The starting design is a 118-residue nanobody (VHH) directed at a MobA/VirD2-like nuclease domain-containing protein from Nostoc.

Target sequence, possibly one domain of the protein: MIQCSVKDENITQTKIIKLINNYHQKGQLISSHQVNSKNAHSIISSFEEQFILRPRVKVHGLHRQIVIDKIEIEINAKNYGELIKHHVNLIGFEQQQYVAYLLPSQRVNIHIIFNRATGSQGNLIDISFPQYSMWNSEYKVKLSYEAIINEYYRAEKQQLEYRRDIERKIRRLIEYSEKVTNYDLQLDNAINRINQILRKMA

Starting design: EVQLVESGGGLVQPGGSLTLSCAASGFTFISYLMAWYRQAPGKKRELVAGIAPNGYTKYMDSVKGRFTISRDNAKNSVYLQMNSLRAEDTAVYYCAAERVIGNRGPYWGQGTLVTVSS

Computed backbone of the complex, before any changes:
Amino acid sequence: MIQCSVKDENITQTKIIKLINNYHQKGQLISSHQVNSKNAHSIISSFEEQFILRPRVKVHGLHRQIVIDKIEIEINAKNYGELIKHHVNLIGFEQQQYVAYLLPSQRVNIHIIFNRATGSQGNLIDISFPQYSMWNSEYKVKLSYEAIINEYYRAEKQQLEYRRDIERKIRRLIEYSEKVTNYDLQLDNAINRINQILRKMA
Amino acid sequence: EVQLVESGGGLVQPGGSLTLSCAASGFTFISYLMAWYRQAPGKKRELVAGIAPNGYTKYMDSVKGRFTISRDNAKNSVYLQMNSLRAEDTAVYYCAAERVIGNRGPYWGQGTLVTVSS
Repeated sequence: MIQCSVKDENITQTKIIKLINNYHQKGQLISSHQVNSKNAHSIISSFEEQFILRPRVKVHGLHRQIVIDKIEIEINAKNYGELIKHHVNLIGFEQQQYVAYLLPSQRVNIHIIFNRATGSQGNLIDISFPQYSMWNSEYKVKLSYEAIINEYYRAEKQQLEYRRDIERKIRRLIEYSEKVTNYDLQLDNAINRINQILRKMA
Repeated sequence: EVQLVESGGGLVQPGGSLTLSCAASGFTFISYLMAWYRQAPGKKRELVAGIAPNGYTKYMDSVKGRFTISRDNAKNSVYLQMNSLRAEDTAVYYCAAERVIGNRGPYWGQGTLVTVSS
């Protein structure tokens, strides 16, 4: 399994806004949920609409950093977006507003900013014991990575099998064409031979 | 209901060994990550070792090579074999269960005391 680490930080509304502005400038948005993702301002506005649902809450966000070491296969930003979506489902946060950024780094450096409040009801994420969940989060990242890698390999295998199937079909068509051509030549030779015989009789 | 019952704690001399056991009930055992945590007086509770249903394990650095975590899915039990015990291993050890899917915090046992002293 890959090596990875997960680090969580509980963050305020002000910190959420600062991190979104910073990461949107320096990195690439790879996954999001329940935000207008046109630009950093529209993302921040989407988060602020949720803050209003819980105006007395001081800690409004969870910042998760995922660092993935040693990658056997190069995965593009789209695939990391799918990894994060899978991960968010595994940790039970599929209903939460979030943005995820891939930052430039020698290692895979992903930052997810969750709004603790979600949707029309403003449900809050429980942040009481994040250190007890840290090793569980690393395991879930590993599971998500394996799921995305298996899908990548399956897609590549299906493409190779499709190409091989097409190549077999083309080869069979060529063989039939050569066979039909040979029969036509044999028929022509036979007709020519018969015509030669008929001319001599004449 | 969910129950985690630890056993095997006690007093042991430095360099000695103990095996901690945790019997679990009230949940589908193979859906849970199992772990041992410990808490010494005046210190934060810390992960000692964890084990996933598929056998993936994690150990804190200070116990690697000395402690071994294992689970028996048929008996709904998790074990911690502790060898080469040191005074700094003295703590209350807690069995914990955390669901693989979701964001719920762990269920805790009541703890078992391990004392390493001359």

All structures and binding changes described here are computed predictions, not measurements. Residues are numbered sequentially along each chain, not by an antibody scheme, and every swap is made in the binder.

The nanobody sits against a target helix bearing Trp135 and Tyr139. Binder residues Leu33, Ala35, Leu47 and Lys58 surround the tryptophan, while Leu33, Ala52, Asn54, Tyr56 and Val100 meet the tyrosine. Lys58 also forms a salt bridge with target Glu138. Framework residues Tyr37, Arg45 and Trp108 gather around target Tyr132, and in CDR3, Gly102 and Asn103 make backbone hydrogen bonds with target Leu90 and Ile91.

## Design 1: position 35

For binding to the target, tryptophan in place of Ala35 is predicted to be very harmful. In the starting design, this CDR1 alanine rests its methyl group against target Trp135. The variant has no reliable pose, but a plausible explanation is that a second indole ring cannot fit there.

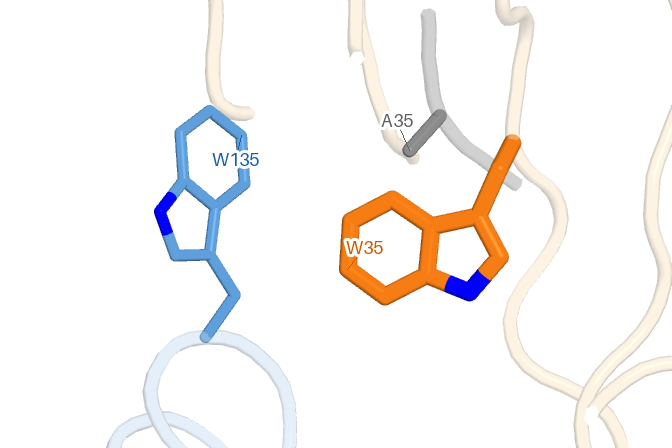
Tryptophan in place of Ala35 beside target Trp135, with the old side chain gray, the new one orange and the target blue. In every panel, a dashed line is a polar contact in that particular model; the text follows the consensus of the predictions, so the two can differ.

## Design 2: positions 98 and 99

If the starting binder is given leucine in place of Glu98 and asparagine in place of Arg99, it is expected to bind far worse. In CDR3, Glu98 hydrogen-bonds to target Ser133 and lies against Asn136, whereas Arg99 only grazes the target. Leucine's side chain cannot make that bond, which may matter, but the variant's placement is uncertain and the two effects cannot be separated.

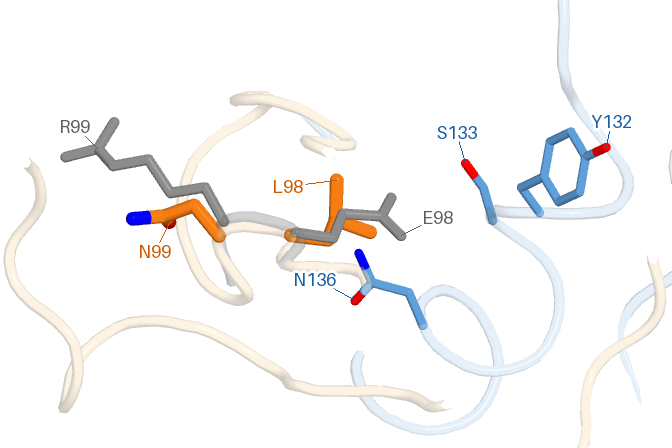
Leucine in place of Glu98 and asparagine in place of Arg99, overlaid on the earlier pose near target Tyr132, Ser133 and Asn136.

## Design 3: positions 99 and 102

Lysine in place of Arg99, with alanine in place of Gly102, seems to diminish predicted affinity. Lys99 remains marginal to the interface. Ala102 keeps the backbone hydrogen bond to target Lys140 but loses the one to Leu90. Glycine may allow a loop conformation that makes both bonds, although the lysine could share the blame.

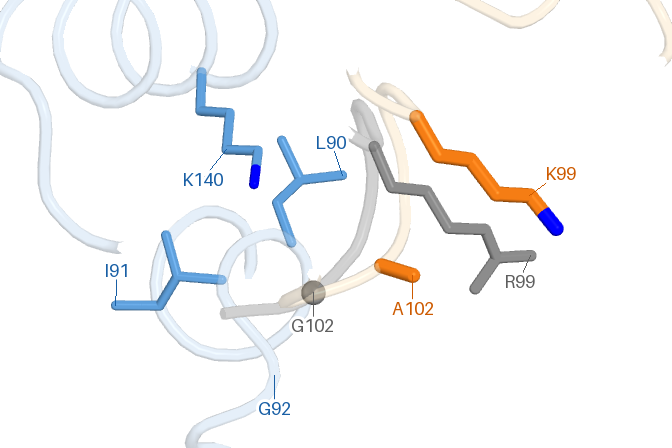
Alanine in place of Gly102 and lysine in place of Arg99, with target Leu90, Ile91, Gly92 and Lys140.

## Design 4: positions 50 and 100

Relative to the best design so far, still the starting one, a binder with valine in place of Gly50 and leucine in place of Val100 is predicted to bind far worse. Gly50 in CDR2 brushes target Trp135, and Val100 lies against target Tyr139 while its backbone bonds to Lys140. Both swaps add bulk near the helix, so either might crowd it, but there is no dependable pose to check.

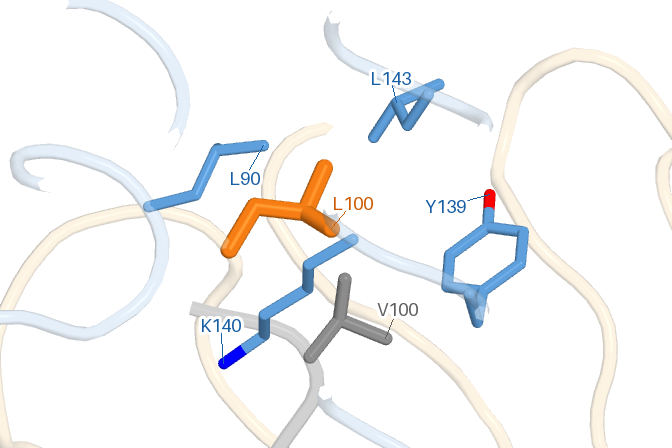
Leucine in place of Val100 among target Leu90, Tyr139, Lys140 and Leu143.

## Design 5: positions 51 and 102

For binding to the target, proline in place of Ile51 with asparagine in place of Gly102 is computed to be harmful. Ile51 has little contact with target Trp135, but proline removes a backbone NH and could distort CDR2. Asparagine could disturb the bonds Gly102 makes to target Leu90 and Lys140. Both ideas are tentative, since this variant cannot be placed with confidence.

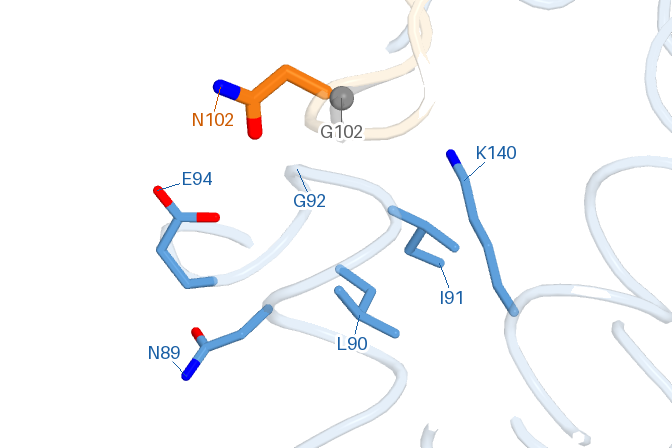
Asparagine in place of Gly102, overlaid on the earlier pose near target Asn89, Leu90, Ile91 and Lys140.

## Design 6: position 50

Given only tryptophan in place of Gly50, the binder is expected to bind worse. The glycine's light contact with target Trp135 gives way to an uncertain pose. Because this swap comes alone, it suggests that glycine is useful for the room it leaves beside the target's ring.

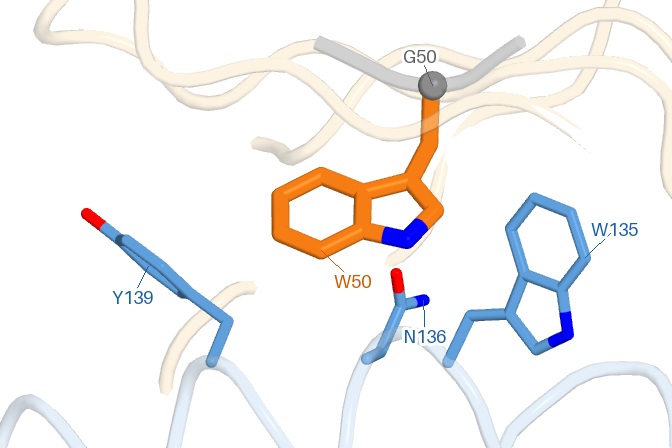
Tryptophan in place of Gly50, with target Trp135, Asn136 and Tyr139.

## Design 7: positions 98 and 102

Tyrosine in place of Glu98, with phenylalanine in place of Gly102, appears to diminish modelled affinity sharply. The original residues hydrogen-bond to target Ser133, Leu90 and Lys140, and the new contacts cannot be read reliably. Aromatic rings may be too bulky for one or both of these closely fitted CDR3 positions.

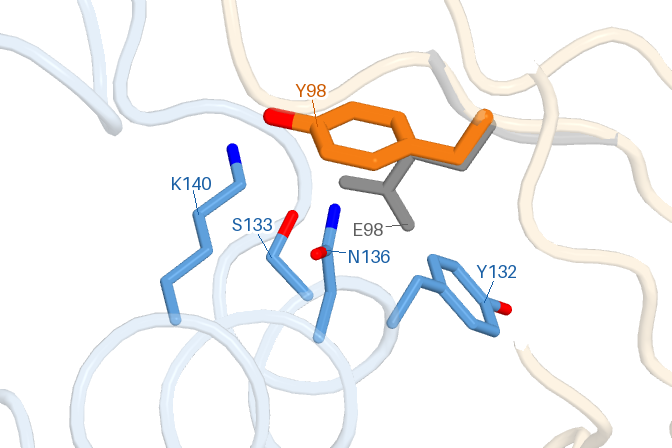
Tyrosine in place of Glu98, overlaid on the earlier pose near target Tyr132, Ser133, Asn136 and Lys140.

## Design 8: position 103

Relative to the best design so far, a binder with tyrosine in place of Asn103 is predicted to bind better. Tyr103 keeps the asparagine's backbone bond to target Ile91 and its contact with Phe93. It adds packing against target Leu62, Ile91, Ile127 and Pro130, plus a hydrogen bond to Asp8. Tyrosine seems well matched to this patch, offering a ring to the nonpolar residues and a hydroxyl to the carboxylate. Elsewhere, binder Glu98 trades its packing on target Asn136 for a hydrogen bond to Trp135. The swap is carried forward.

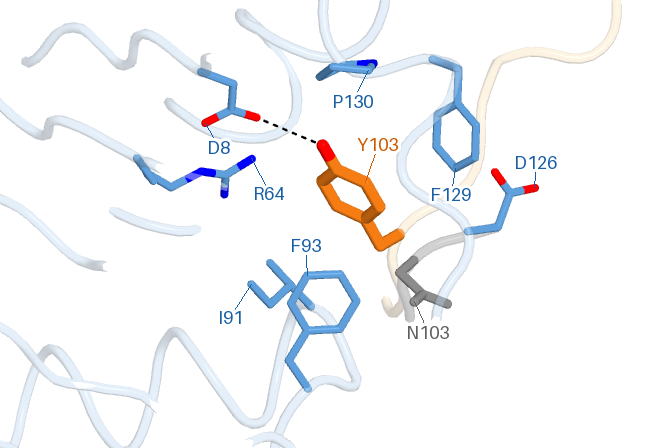
Tyrosine in place of Asn103, with target residues including Asp8, Ile91, Phe93 and Pro130.

## Design 9: positions 33 and 50

For binding to the target, isoleucine in place of Leu33 with glutamate in place of Gly50 is predicted to be very harmful. Leu33 touches target Trp135, Asn136 and Tyr139, and the variant yields no trustworthy pose. Forcing a charge into the tight space beside target Trp135 is a plausible cost, although isoleucine's different branching could also contribute.

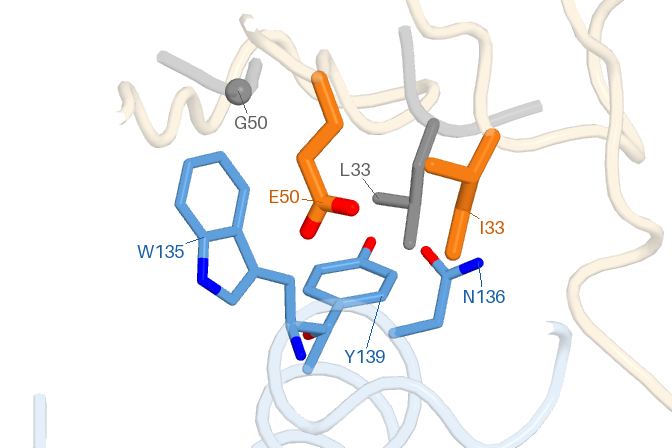
Isoleucine in place of Leu33 and glutamate in place of Gly50, with target Trp135, Asn136 and Tyr139.

## Design 10: positions 33 and 101

If the binder is given valine in place of Leu33 and arginine in place of Ile101, it is expected to bind better than design 8. Val33 preserves the leucine's contacts. Where Ile101 only skims target Leu90 and Lys140, Arg101 hydrogen-bonds to both the side chain and backbone of target Asn89. Arginine's reach and donor groups offer an explanation, though the valine may also help.

Nearby, binder Pro53 gains contact with target Tyr139, and binder Glu98 packs against target Ser133 and Asn136 while losing its bond to Trp135. Binder Tyr103 gives up packing on target Ile91 and Pro130. Both swaps are kept.

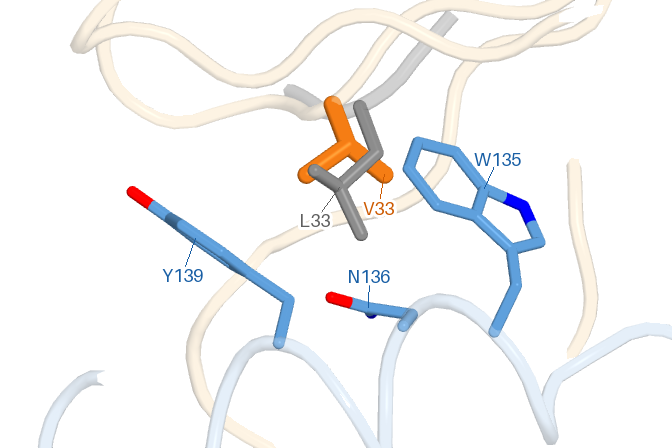
Valine in place of Leu33, with target Trp135, Asn136 and Tyr139.

## Design 11: positions 50 and 53

Tyrosine in place of Gly50, with glycine in place of Pro53, seems to diminish predicted affinity greatly. Tyr50 now presses against target Trp135, but Gly53 loses the proline's contact with target Tyr139. Binder Asn54 exchanges packing for a hydrogen bond to that tyrosine, and binder Tyr56 gains a bond to target Lys142. These contacts do not explain so large a drop, which may reflect crowding or a looser CDR2.

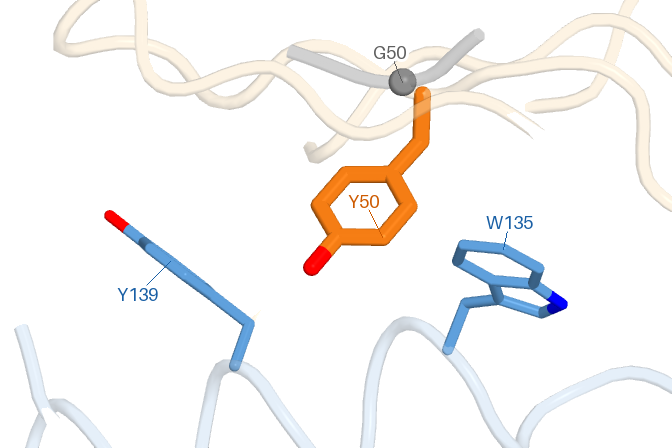
Tyrosine in place of Gly50, with target Trp135 and Tyr139.

## Design 12: positions 104 and 105

Relative to the best design so far, a binder with isoleucine in place of Arg104 and proline in place of Gly105 is predicted to bind better. Both original CDR3 residues make only glancing contact with target Phe129 and Ser133. Ile104 stays peripheral, while Pro105 settles against Phe129. Proline's ring suits an aromatic surface and may also stiffen the loop. The gain comes despite lost hydrogen bonds from binder Tyr37 to target Tyr132 and Trp135, and from binder Glu98 to target Ser133. Both swaps are carried forward.

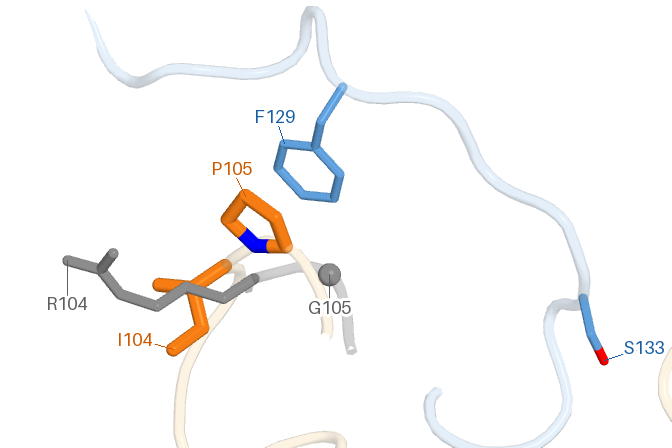
Proline in place of Gly105 and isoleucine in place of Arg104, with target Phe129 and Ser133.

## Design 13: positions 35 and 51

For binding to the target, valine in place of Ala35 with leucine in place of Ile51 is computed to be harmful. Although larger, Val35 loses steady contact with target Trp135, and Leu51 remains marginal. Binder Val33 also loses contact with target Asn136, and binder Lys58 loses its salt bridge to target Glu138. The branched valine may shift the fit against the helix, but its effect is not isolated.

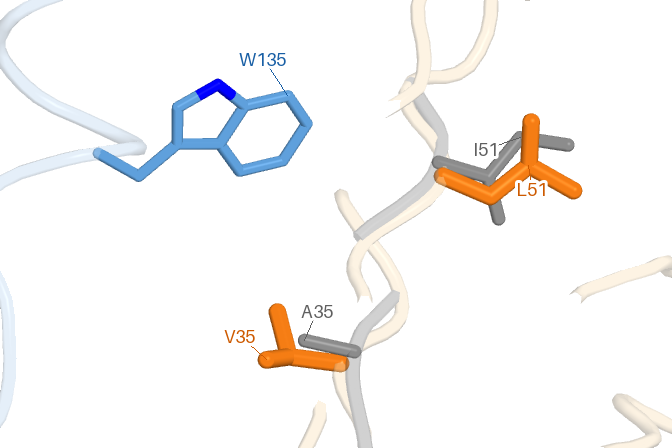
Valine in place of Ala35 and leucine in place of Ile51, with target Trp135.

## Design 14: positions 50 and 54

Given tryptophan in place of Gly50 and leucine in place of Asn54, the binder is expected to bind far worse. Trp50 contacts target Trp135 and Tyr139, but Leu54 loses the asparagine's hydrogen bond and packing with Tyr139. CDR3 gains some contacts, yet binder Tyr37 and Arg45 no longer pack against target Tyr132, and binder Arg101 loses its bond to the backbone of target Asn89. The spread of changes suggests that the pair displaces the binder.

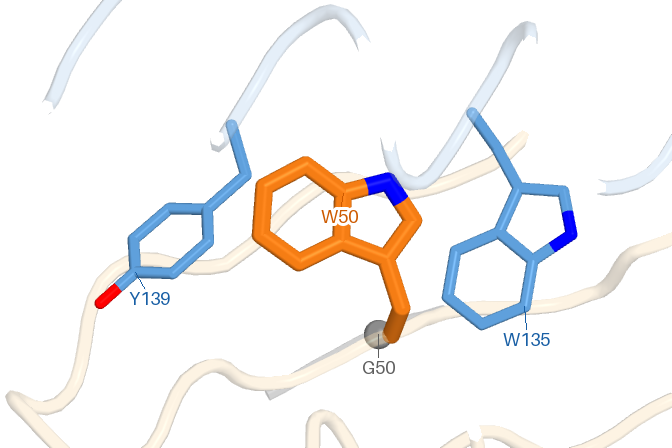
Tryptophan in place of Gly50, with target Trp135 and Tyr139.

## Design 15: leucine at position 105

Leucine in place of Pro105 appears to diminish modelled affinity sharply. The side chain now meets target Pro130 instead of Phe129. Binder Tyr37 regains its bond to the backbone of target Tyr132, and binder Glu98 packs against target Ser133, without making up the loss. Nonpolar character alone seems insufficient here, pointing to proline's shape or rigidity.

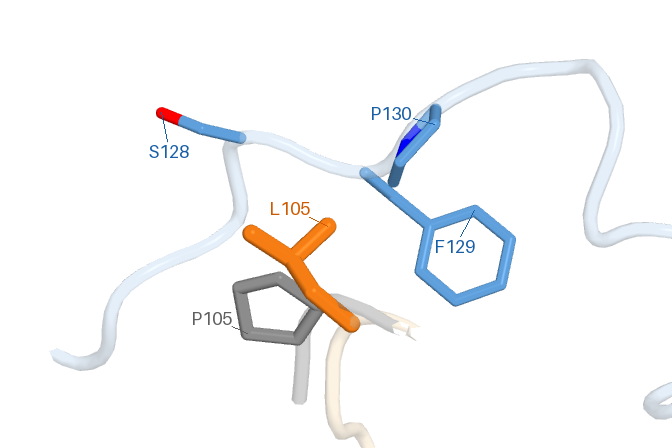
Leucine in place of Pro105, with target Ser128, Phe129 and Pro130.

## Design 16: glycine at position 105

Relative to the best design so far, a binder with glycine in place of Pro105 is predicted to bind worse. Contact with target Phe129 becomes slight, and binder Arg101 loses its bond to the backbone of target Asn89, although the hydrogen bonds lost in design 12 return. Because Ile104 stays, this reversal shows that the proline itself contributes to the prediction.

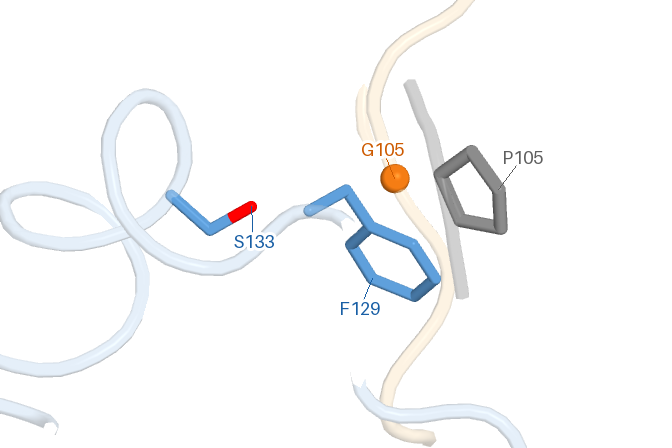
Glycine in place of Pro105, with target Phe129 and Ser133.

## Design 17: positions 30 and 101

For binding to the target, serine in place of Ile30 with leucine in place of Arg101 is predicted to be harmful. Position 30 in CDR1 makes no lasting contact either way. Leu101 rests against target Leu90 but cannot replace the arginine's hydrogen bonds to Asn89. Binder Tyr103 also loses contact with target Leu62, while binder Tyr37 and Glu98 gain the same contacts as in design 15. Losing the arginine is the likelier cause, though it is not tested alone.

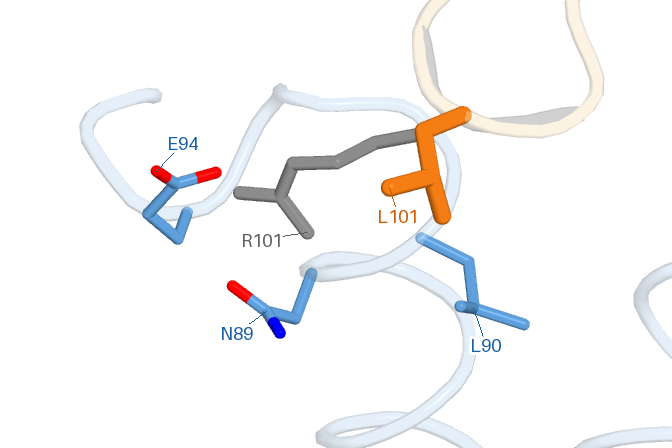
Leucine in place of Arg101, with target Asn89, Leu90 and Glu94.

## The final design

Design 12 is the best overall, with a confidently modelled interface and far better predicted binding than the start. It carries five swaps, giving Val33, Arg101, Tyr103, Ile104 and Pro105.

Final sequence: EVQLVESGGGLVQPGGSLTLSCAASGFTFISYVMAWYRQAPGKKRELVAGIAPNGYTKYMDSVKGRFTISRDNAKNSVYLQMNSLRAEDTAVYYCAAERVRGYIPPYWGQGTLVTVSS

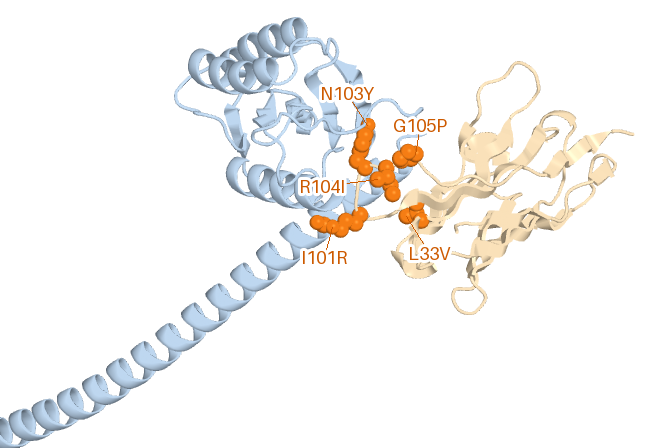
The final complex, with the target pale blue, the binder pale orange and side chains that differ from the start as orange spheres.

## What this target wants from a binder

The predictions favor a close fit around the target's aromatic residues. Target Trp135 and Tyr139 are met by modest nonpolar side chains at binder positions 33, 35, 47, 52 and 100, along with Asn54, Tyr56 and Lys58, which also pairs with target Glu138. Binder Tyr37, Arg45 and Trp108 hold target Tyr132. Many of these binder residues are never varied, so their roles rest on modelled contacts alone.

In CDR3, the best-supported preferences are tyrosine at 103, spanning a nonpolar patch and target Asp8, and proline at 105 against target Phe129. Paired swaps more tentatively favor arginine at 101 for target Asn89, glycine at 102 for backbone bonding, and glutamate at 98.

The predictions argue against added bulk at binder positions 35 and 50, where alanine and glycine appear to leave room for target Trp135. Extra contacts there or elsewhere are no guarantee of better predicted binding if the surrounding fit suffers.